A minibinder against an Aureobasidium cryptic loci regulator 2 domain protein

The surface covered by this binder combined a helical patch, an exposed strand and several loops, and it was rich in lysine and arginine. It belonged to the cryptic loci regulator 2 N-terminal domain-containing protein of Aureobasidium, and the sequence used may be only one domain of that protein. Every structure and binding effect described here was computed, and none was measured.

Target sequence: MNAPPPPPPAAAANAFFDLSLLPGSNGTGRQPRANHGYVLIAGNQDPRAPHYLSKLSGKYSSRYGVAVQFTNLPQGYTLWWKAKPGRFTRNGTPVGAFYVYGHPRGPFRSVGTLIVHLHSIINNVAPCQCVKC

Starting binder, 74 residues: MSEDEAFDAYERYVYRHKKNGEPLDREAMEAYLRQWREENRGSPNSLSDAAFEMLLEILADDLEEYKGLDWKFV

The predicted pose of the binder on its target:
Amino acid sequence: MNAPPPPPPAAAANAFFDLSLLPGSNGTGRQPRANHGYVLIAGNQDPRAPHYLSKLSGKYSSRYGVAVQFTNLPQGYTLWWKAKPGRFTRNGTPVGAFYVYGHPRGPFRSVGTLIVHLHSIINNVAPCQCVKC
Amino acid sequence: MSEDEAFDAYERYVYRHKKNGEPLDREAMEAYLRQWREENRGSPNSLSDAAFEMLLEILADDLEEYKGLDWKFV
Repeated sequence: MNAPPPPPPAAAANAFFDLSLLPGSNGTGRQPRANHGYVLIAGNQDPRAPHYLSKLSGKYSSRYGVAVQFTNLPQGYTLWWKAKPGRFTRNGTPVGAFYVYGHPRGPFRSVGTLIVHLHSIINNVAPCQCVKC
Repeated sequence: MSEDEAFDAYERYVYRHKKNGEPLDREAMEAYLRQWREENRGSPNSLSDAAFEMLLEILADDLEEYKGLDWKFV
């Protein structure tokens, strides 16, 4: 008599996580210098904001073995975009980079550096393991 | 080598190789950054050994995305 096959595992559901609710963020609210080509990505009406948060969440989830979707940045942190001069996609869209400002020691220039900082503050890792701390 | 210097050097490496149609090779990129770092030991705001190695892993990950991109230069 054969045992019935096990059911397929349930698909992992992302836990939504609002980082702005974390106590004790070290975000200062600092912004990039004016007139240096940085564009504030304000709020979820700009589709670049959910795009960035999705990429951030994916990298975090993959690196730390969890299923999470961040819905905001920590208090005192803001998202900016800046075009790279002279570089365009095949379709003519400017190639650029995202920057997350707020840390007292300067912007995070990649999701990879930011997720280490986030992991430290979410999990109370001391000292913080990120490149800035 | 500071964090900013490492990112700037990395971006110059990628730009030159993509502009010249040359392959993006992880080991060559890491060697370029390590050589620059050795030539600039003692500079202000230099990353610790641990932070630099973490940054190399992050940049290697980023490099894989650039291998698949095609863009025009102006």

In the starting model, the binder's first helix set Glu3 against target Val131 and Lys132, and Phe7 against Arg109, Ser110 and Thr113. Its Asp4, Asp8 and Glu11 all formed salt bridges with target Arg109, Glu11 also reached Lys84, and Tyr15 lay against Arg87. From the third helix, Met54 and Ile58 supplied nonpolar contacts and Glu65 paired with target Lys55. The binder's tail, Asp70 to Val74, ran beside target Gly86 to Arg90. Each design below was made from the best one so far, called the parent, and compared with it.

Design 1. Applied to the starting binder, Gly68Asp strongly favored predicted binding. Neither glycine nor aspartate at this position in the third helix made a lasting contact with the target. Some way off, binder Glu3 gained packing against target Lys132. An added negative charge may suit so basic a surface, or losing a flexible glycine may have steadied the approach to the tail, but the contacts did not settle the cause. This design became the parent.

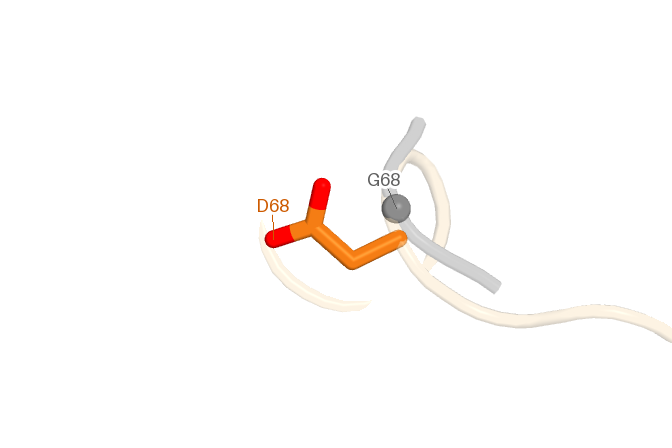
Gly68Asp, with the old side chain in gray and the new one in orange; target residues are blue in these close-ups, but none is near enough to appear here. Dashes in these pictures mark polar contacts in a single prediction; the text follows the consensus of the predictions, so the two can differ.

Design 2. For the Ile58Lys variant, the computed strength of binding shrank sharply. Ile58, in the third helix, had rested on target Gly112 and Thr113, whereas the lysine variant could not be placed on the target with confidence. Glycine has no side chain, so it leaves a shallow surface that a branched hydrocarbon can cover closely. Lysine probably brought a charge to a spot with nothing to compensate it. The parent kept Ile58.

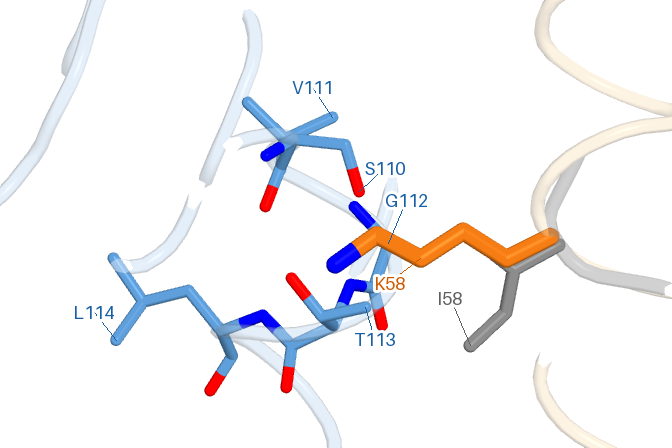
Ile58Lys, with the variant overlaid on the parent's pose, beside target Ser110, Val111, Gly112, Thr113 and Leu114.

Design 3. According to the prediction, the Glu11Asp variant bound far worse than the parent. Glu11, on the first helix, had bridged to both Lys84 and Arg109 of the target, and with aspartate no reliable binding arrangement emerged. Aspartate has the same charge but is one methylene shorter and less favorable in a helix. The position therefore seemed to need more than a negative charge, most plausibly the reach to meet two partners. Glu11 stayed.

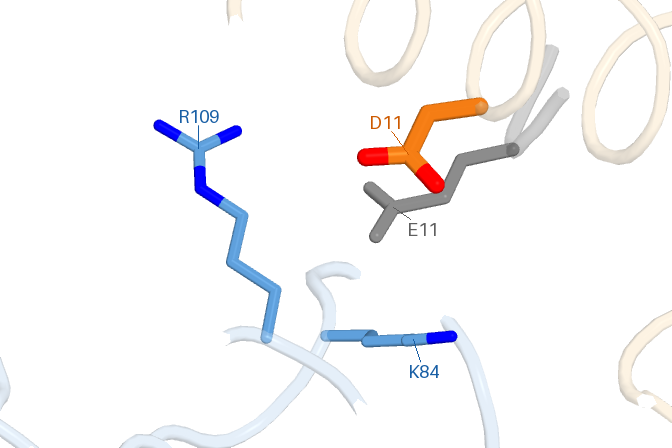
Glu11Asp, shown with target Lys84 and Arg109.

Design 4. The model indicated that Glu3Tyr, Tyr15Leu, Asp61Asn and Glu65Ala together greatly weakened the interface. In the parent, Glu3 had paired with target Lys132, Tyr15 had leaned on Arg87, Asp61 had grazed Lys59, and Glu65 had bridged to Lys55 and Lys59. The variant's placement was too uncertain for its contacts to be read. Removing three acids that faced lysines was a plausible cause, although no single change could be blamed. All four were dropped.

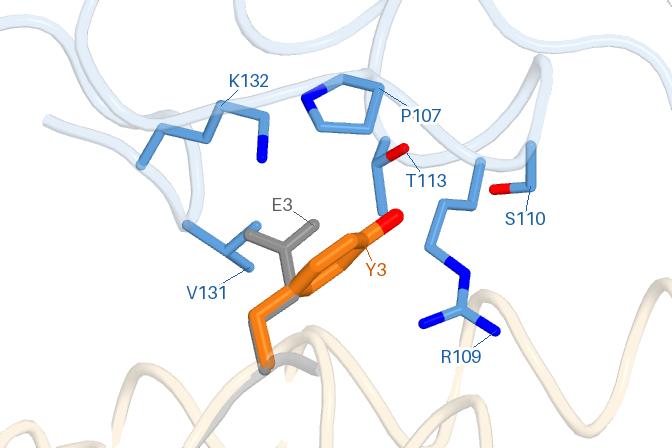
Glu3Tyr, with the variant overlaid on the parent's pose, near target Pro107, Arg109, Ser110, Thr113, Val131 and Lys132.

Design 5. Adding Phe7Leu, Tyr15Asn, Leu47Ile and Met54Leu to the binder was expected to make binding much weaker. Phe7 had covered target Arg109, Ser110 and Thr113, Tyr15 had met Arg87, and Met54 had nestled against Val116, Cys130 and Val131, the last of which Leu47 brushed. The variant had no dependable docked structure. Two aromatic rings were gone and a flexible methionine had become branched, so the fit may have suffered in several places at once. The parent was retained.

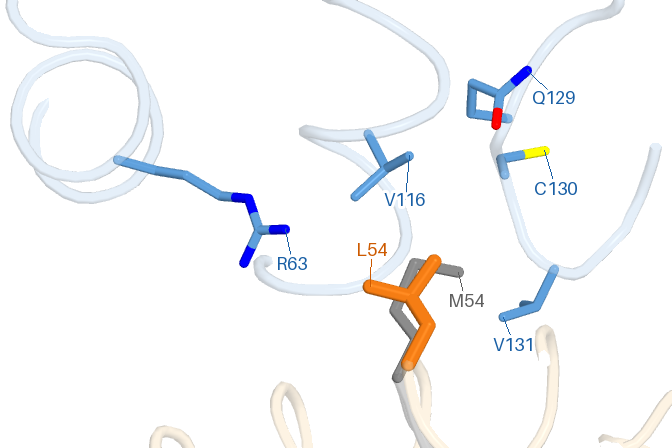
Met54Leu, shown with target Arg63, Val116, Gln129, Cys130 and Val131.

Design 6. Applied to the parent, Met54Arg heavily disfavored binding in the model. In place of methionine's packing on target Val116, Cys130 and Val131, the arginine made a hydrogen bond to the backbone of Gln129. Binder Glu3 also lost its packing on Lys132. One polar bond was apparently a poor exchange for covering a hydrophobic patch, and the positive charge may have been unwelcome near target Arg63. Met54 was kept.

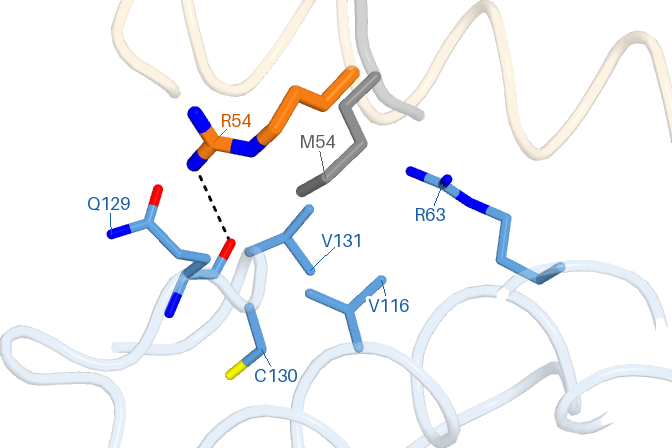
Met54Arg among target Arg63, Val116, Gln129, Cys130 and Val131.

Design 7. For the Tyr66Asn variant, the predicted strength of binding persisted at about the parent's level. Tyr66, in the third helix, had only skimmed target Lys84, and asparagine made no regular contact. Binder Glu11 also lost its salt bridge to Lys84. This suggested that the Lys84 bridge was dispensable, and that its loss alone was unlikely to account for design 3. With no gain, the change was not carried forward.

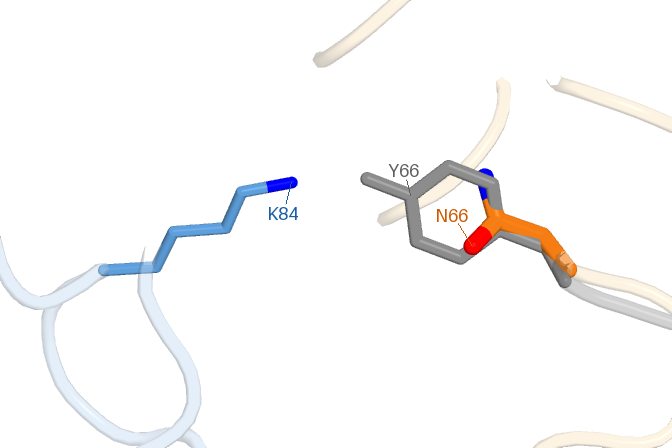
Tyr66Asn beside target Lys84.

Design 8. The Glu3Lys variant was predicted to bind far worse than the parent. Glu3 had packed against target Val131 and Lys132 and formed a salt bridge with the latter, while the lysine variant found no convincing position on the target. Reversing the charge likely turned an attraction into a repulsion. Unlike design 4, this comparison isolated position 3 and showed that it mattered by itself. The glutamate remained.

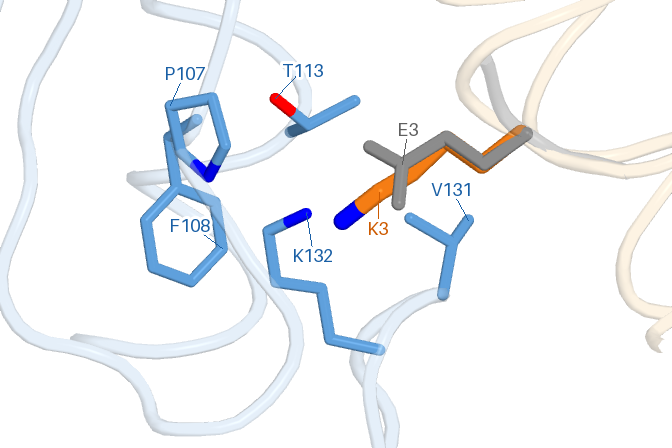
Glu3Lys, with the variant overlaid on the parent's pose, near target Pro107, Phe108, Thr113, Val131 and Lys132.

Design 9. By the model's account, Leu47Ile greatly weakened the interface. Both side chains, in the loop before the third helix, made only glancing contact with target Val131. Far away, binder Lys72 lost its packing on target Arg90 and its hydrogen bond to that residue's backbone. Isoleucine branches closer to the main chain and may have reshaped the loop, but the local contacts did not explain so large an effect. The parent kept Leu47.

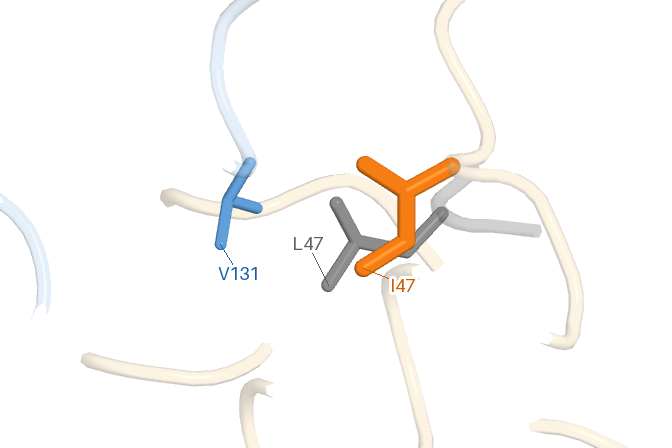
Leu47Ile beside target Val131.

Design 10. Introducing Leu55Ala was expected to make binding much weaker. Leu55, in the third helix, had lightly touched target Thr113 and Val131. Alanine held no contact, and the whole binder docked in a different way. The leucine may have served mainly to support the helices that present the interface, a reminder that a residue with little direct contact can still be hard to replace. The change was discarded.

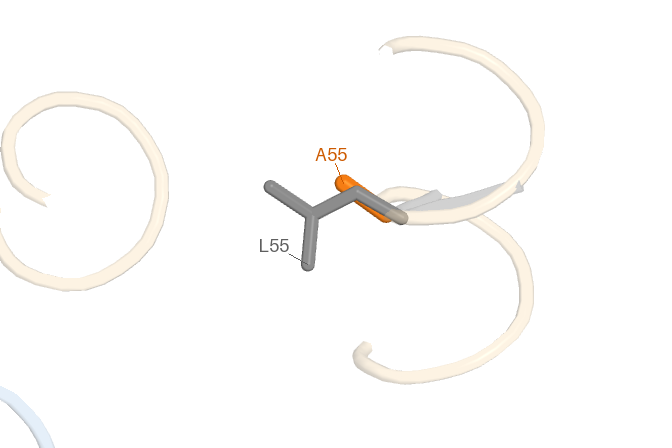
Leu55Ala, with the parent overlaid on the variant's pose and no target residue near enough to be drawn.

Design 11. Applied to the parent, Ala51Ser favored predicted binding. Alanine and serine, early in the third helix, each just brushed target Val131. A small hydroxyl group could be comfortable at the partly solvated rim of an interface, but no new contact accounted for the improvement. This design, carrying Asp68 and Ser51, became the parent.

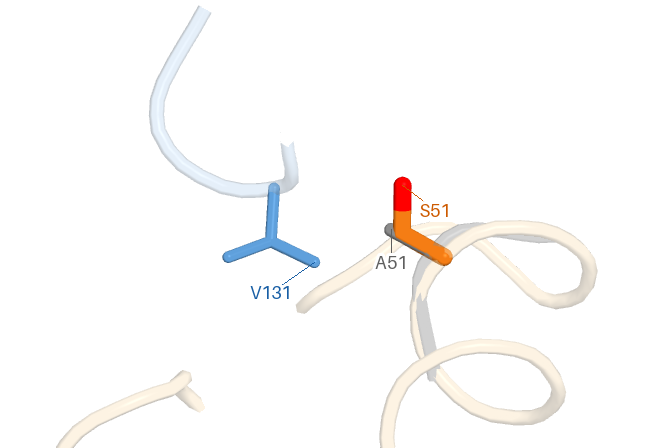
Ala51Ser beside target Val131.

Design 12. For the variant combining Val14Ile, Trp36Lys, Ser46Gln and Leu69Glu, the computed strength of binding grew. These positions lay in the first helix, the second helix and two loops, and none held a contact with the target before or after. Binder Asp62, however, gained a hydrogen bond to target Ser110. The changes may have adjusted the binder's own packing or surface enough to bring Asp62 into range, though their contributions could not be separated. All four passed into the new parent.

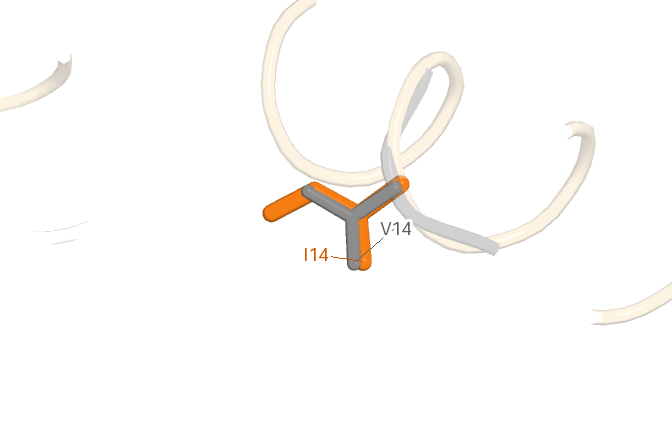
Val14Ile, with no target residue close enough to be shown.

Design 13. According to the prediction, the variant with Phe7Ala, Leu55Ile, Glu65Arg and Lys72Leu bound far worse than the parent. Phe7 had lain across target Arg109, Ser110 and Thr113, with Leu55 lightly touching Thr113 and Val131. Glu65 had paired with target Lys55 and Lys59, and Lys72 had packed on Arg90 while bonding backbone to backbone with Phe88. No trustworthy complex was obtained for the variant. Removing a large ring and pointing an arginine at two lysines were both plausible causes, but neither was tested alone. The parent stood.

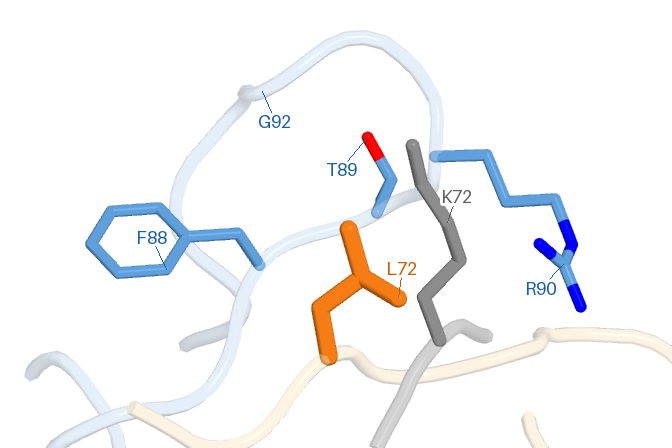
Lys72Leu, shown with target Phe88, Thr89, Arg90 and Gly92.

Design 14. The model indicated that Tyr15Gln severely weakened the interface. Glutamine still packed against target Arg87, as the tyrosine had. In the binder's tail, though, Trp71 lost contact with target Val95 and Lys72 with Arg90. An aromatic ring offers arginine a broad, flat face, and Tyr15 may thereby have helped to hold this end of the interface in position. The tyrosine was retained.

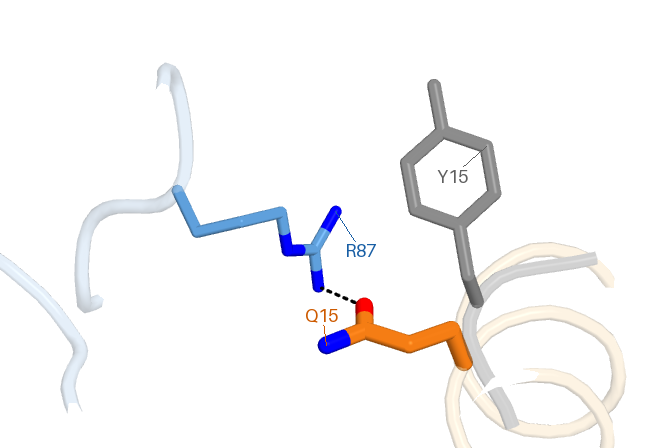
Tyr15Gln beside target Arg87.

Design 15. Adding Asp62Ile to the binder was expected to make binding weaker. Asp62, in the third helix, had formed a hydrogen bond with target Ser110, which isoleucine only grazed. A hydrocarbon side chain cannot accept that bond, so the result supported the idea that the contact gained in design 12 was useful. Asp62 stayed.

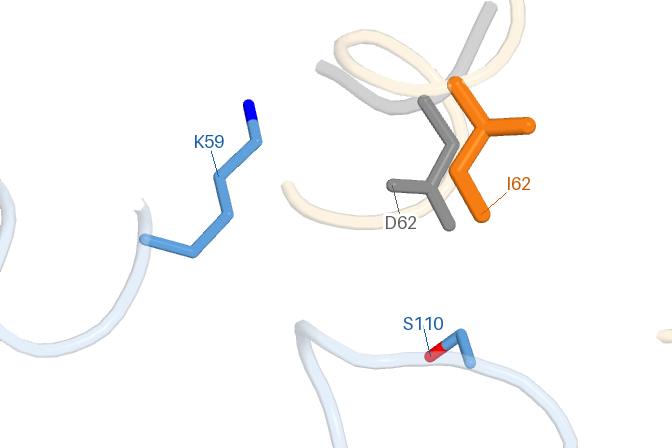
Asp62Ile, shown with target Lys59 and Ser110.

Design 16. Applied together to the parent, Glu3Leu, Asp4Met, Tyr15Trp and Leu47Arg strongly disfavored predicted binding. Glu3 and Asp4 had formed salt bridges with target Lys132 and Arg109 respectively, Tyr15 had packed on Arg87, and Leu47 had skimmed Val131. The variant's position on the target was left unresolved. Losing two acids and adding an arginine probably eroded the charge match, and three of these positions had already been sensitive when changed singly. None of the four was adopted.

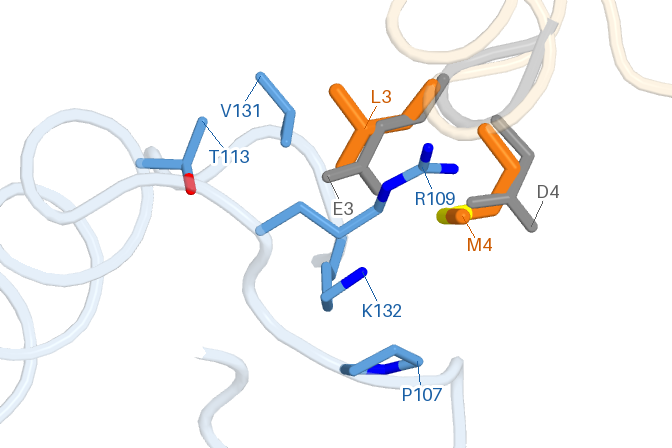
Glu3Leu and Asp4Met, with the variant overlaid on the parent's pose, near target Pro107, Arg109, Thr113, Val131 and Lys132.

The best binder overall was design 12, which carried Val14Ile, Trp36Lys, Ser46Gln, Ala51Ser, Gly68Asp and Leu69Glu. It was predicted to bind far better than the starting binder, with a confidently modelled interface.

Final sequence: MSEDEAFDAYERYIYRHKKNGEPLDREAMEAYLRQKREENRGSPNQLSDASFEMLLEILADDLEEYKDEDWKFV

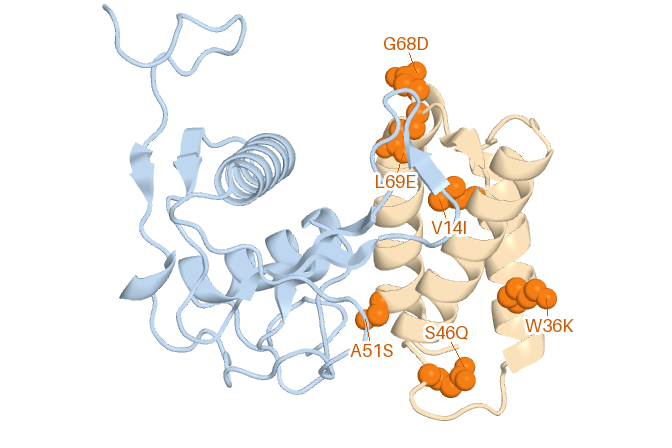
The final complex, with the target in pale blue, the binder in pale orange and the side chains that differ from the start as orange spheres.

Against this target, the predictions favored acids facing the basic residues. Single changes supported binder Glu3 opposite target Lys132 and a full-length Glu11 opposite Arg109. Asp4 and Asp8 at Arg109, and Glu65 at Lys55 and Lys59, fitted the same pattern but were never tested alone. Within that charged surround, the predictions favored nonpolar side chains at binder Met54, over target Val116, Cys130 and Val131, and at Ile58, over Gly112 and Thr113. They also favored the ring of Tyr15 on target Arg87 and a hydrogen-bonding Asp62 at Ser110. Phe7 on target Arg109, Ser110 and Thr113 completed the modelled interface, along with the tail's backbone bonds from Lys72 to target Phe88 and from Val74 to Gly86, although their separate worth was not established.

The predictions argued against positive charges at binder positions 3, 54 and 58, against shortening Glu11, and against treating the lightly contacting Leu47 and Leu55 as free to vary. Every predicted gain came from positions with little or no target contact, so the favored course was to preserve the contacting side chains and refine the binder around them.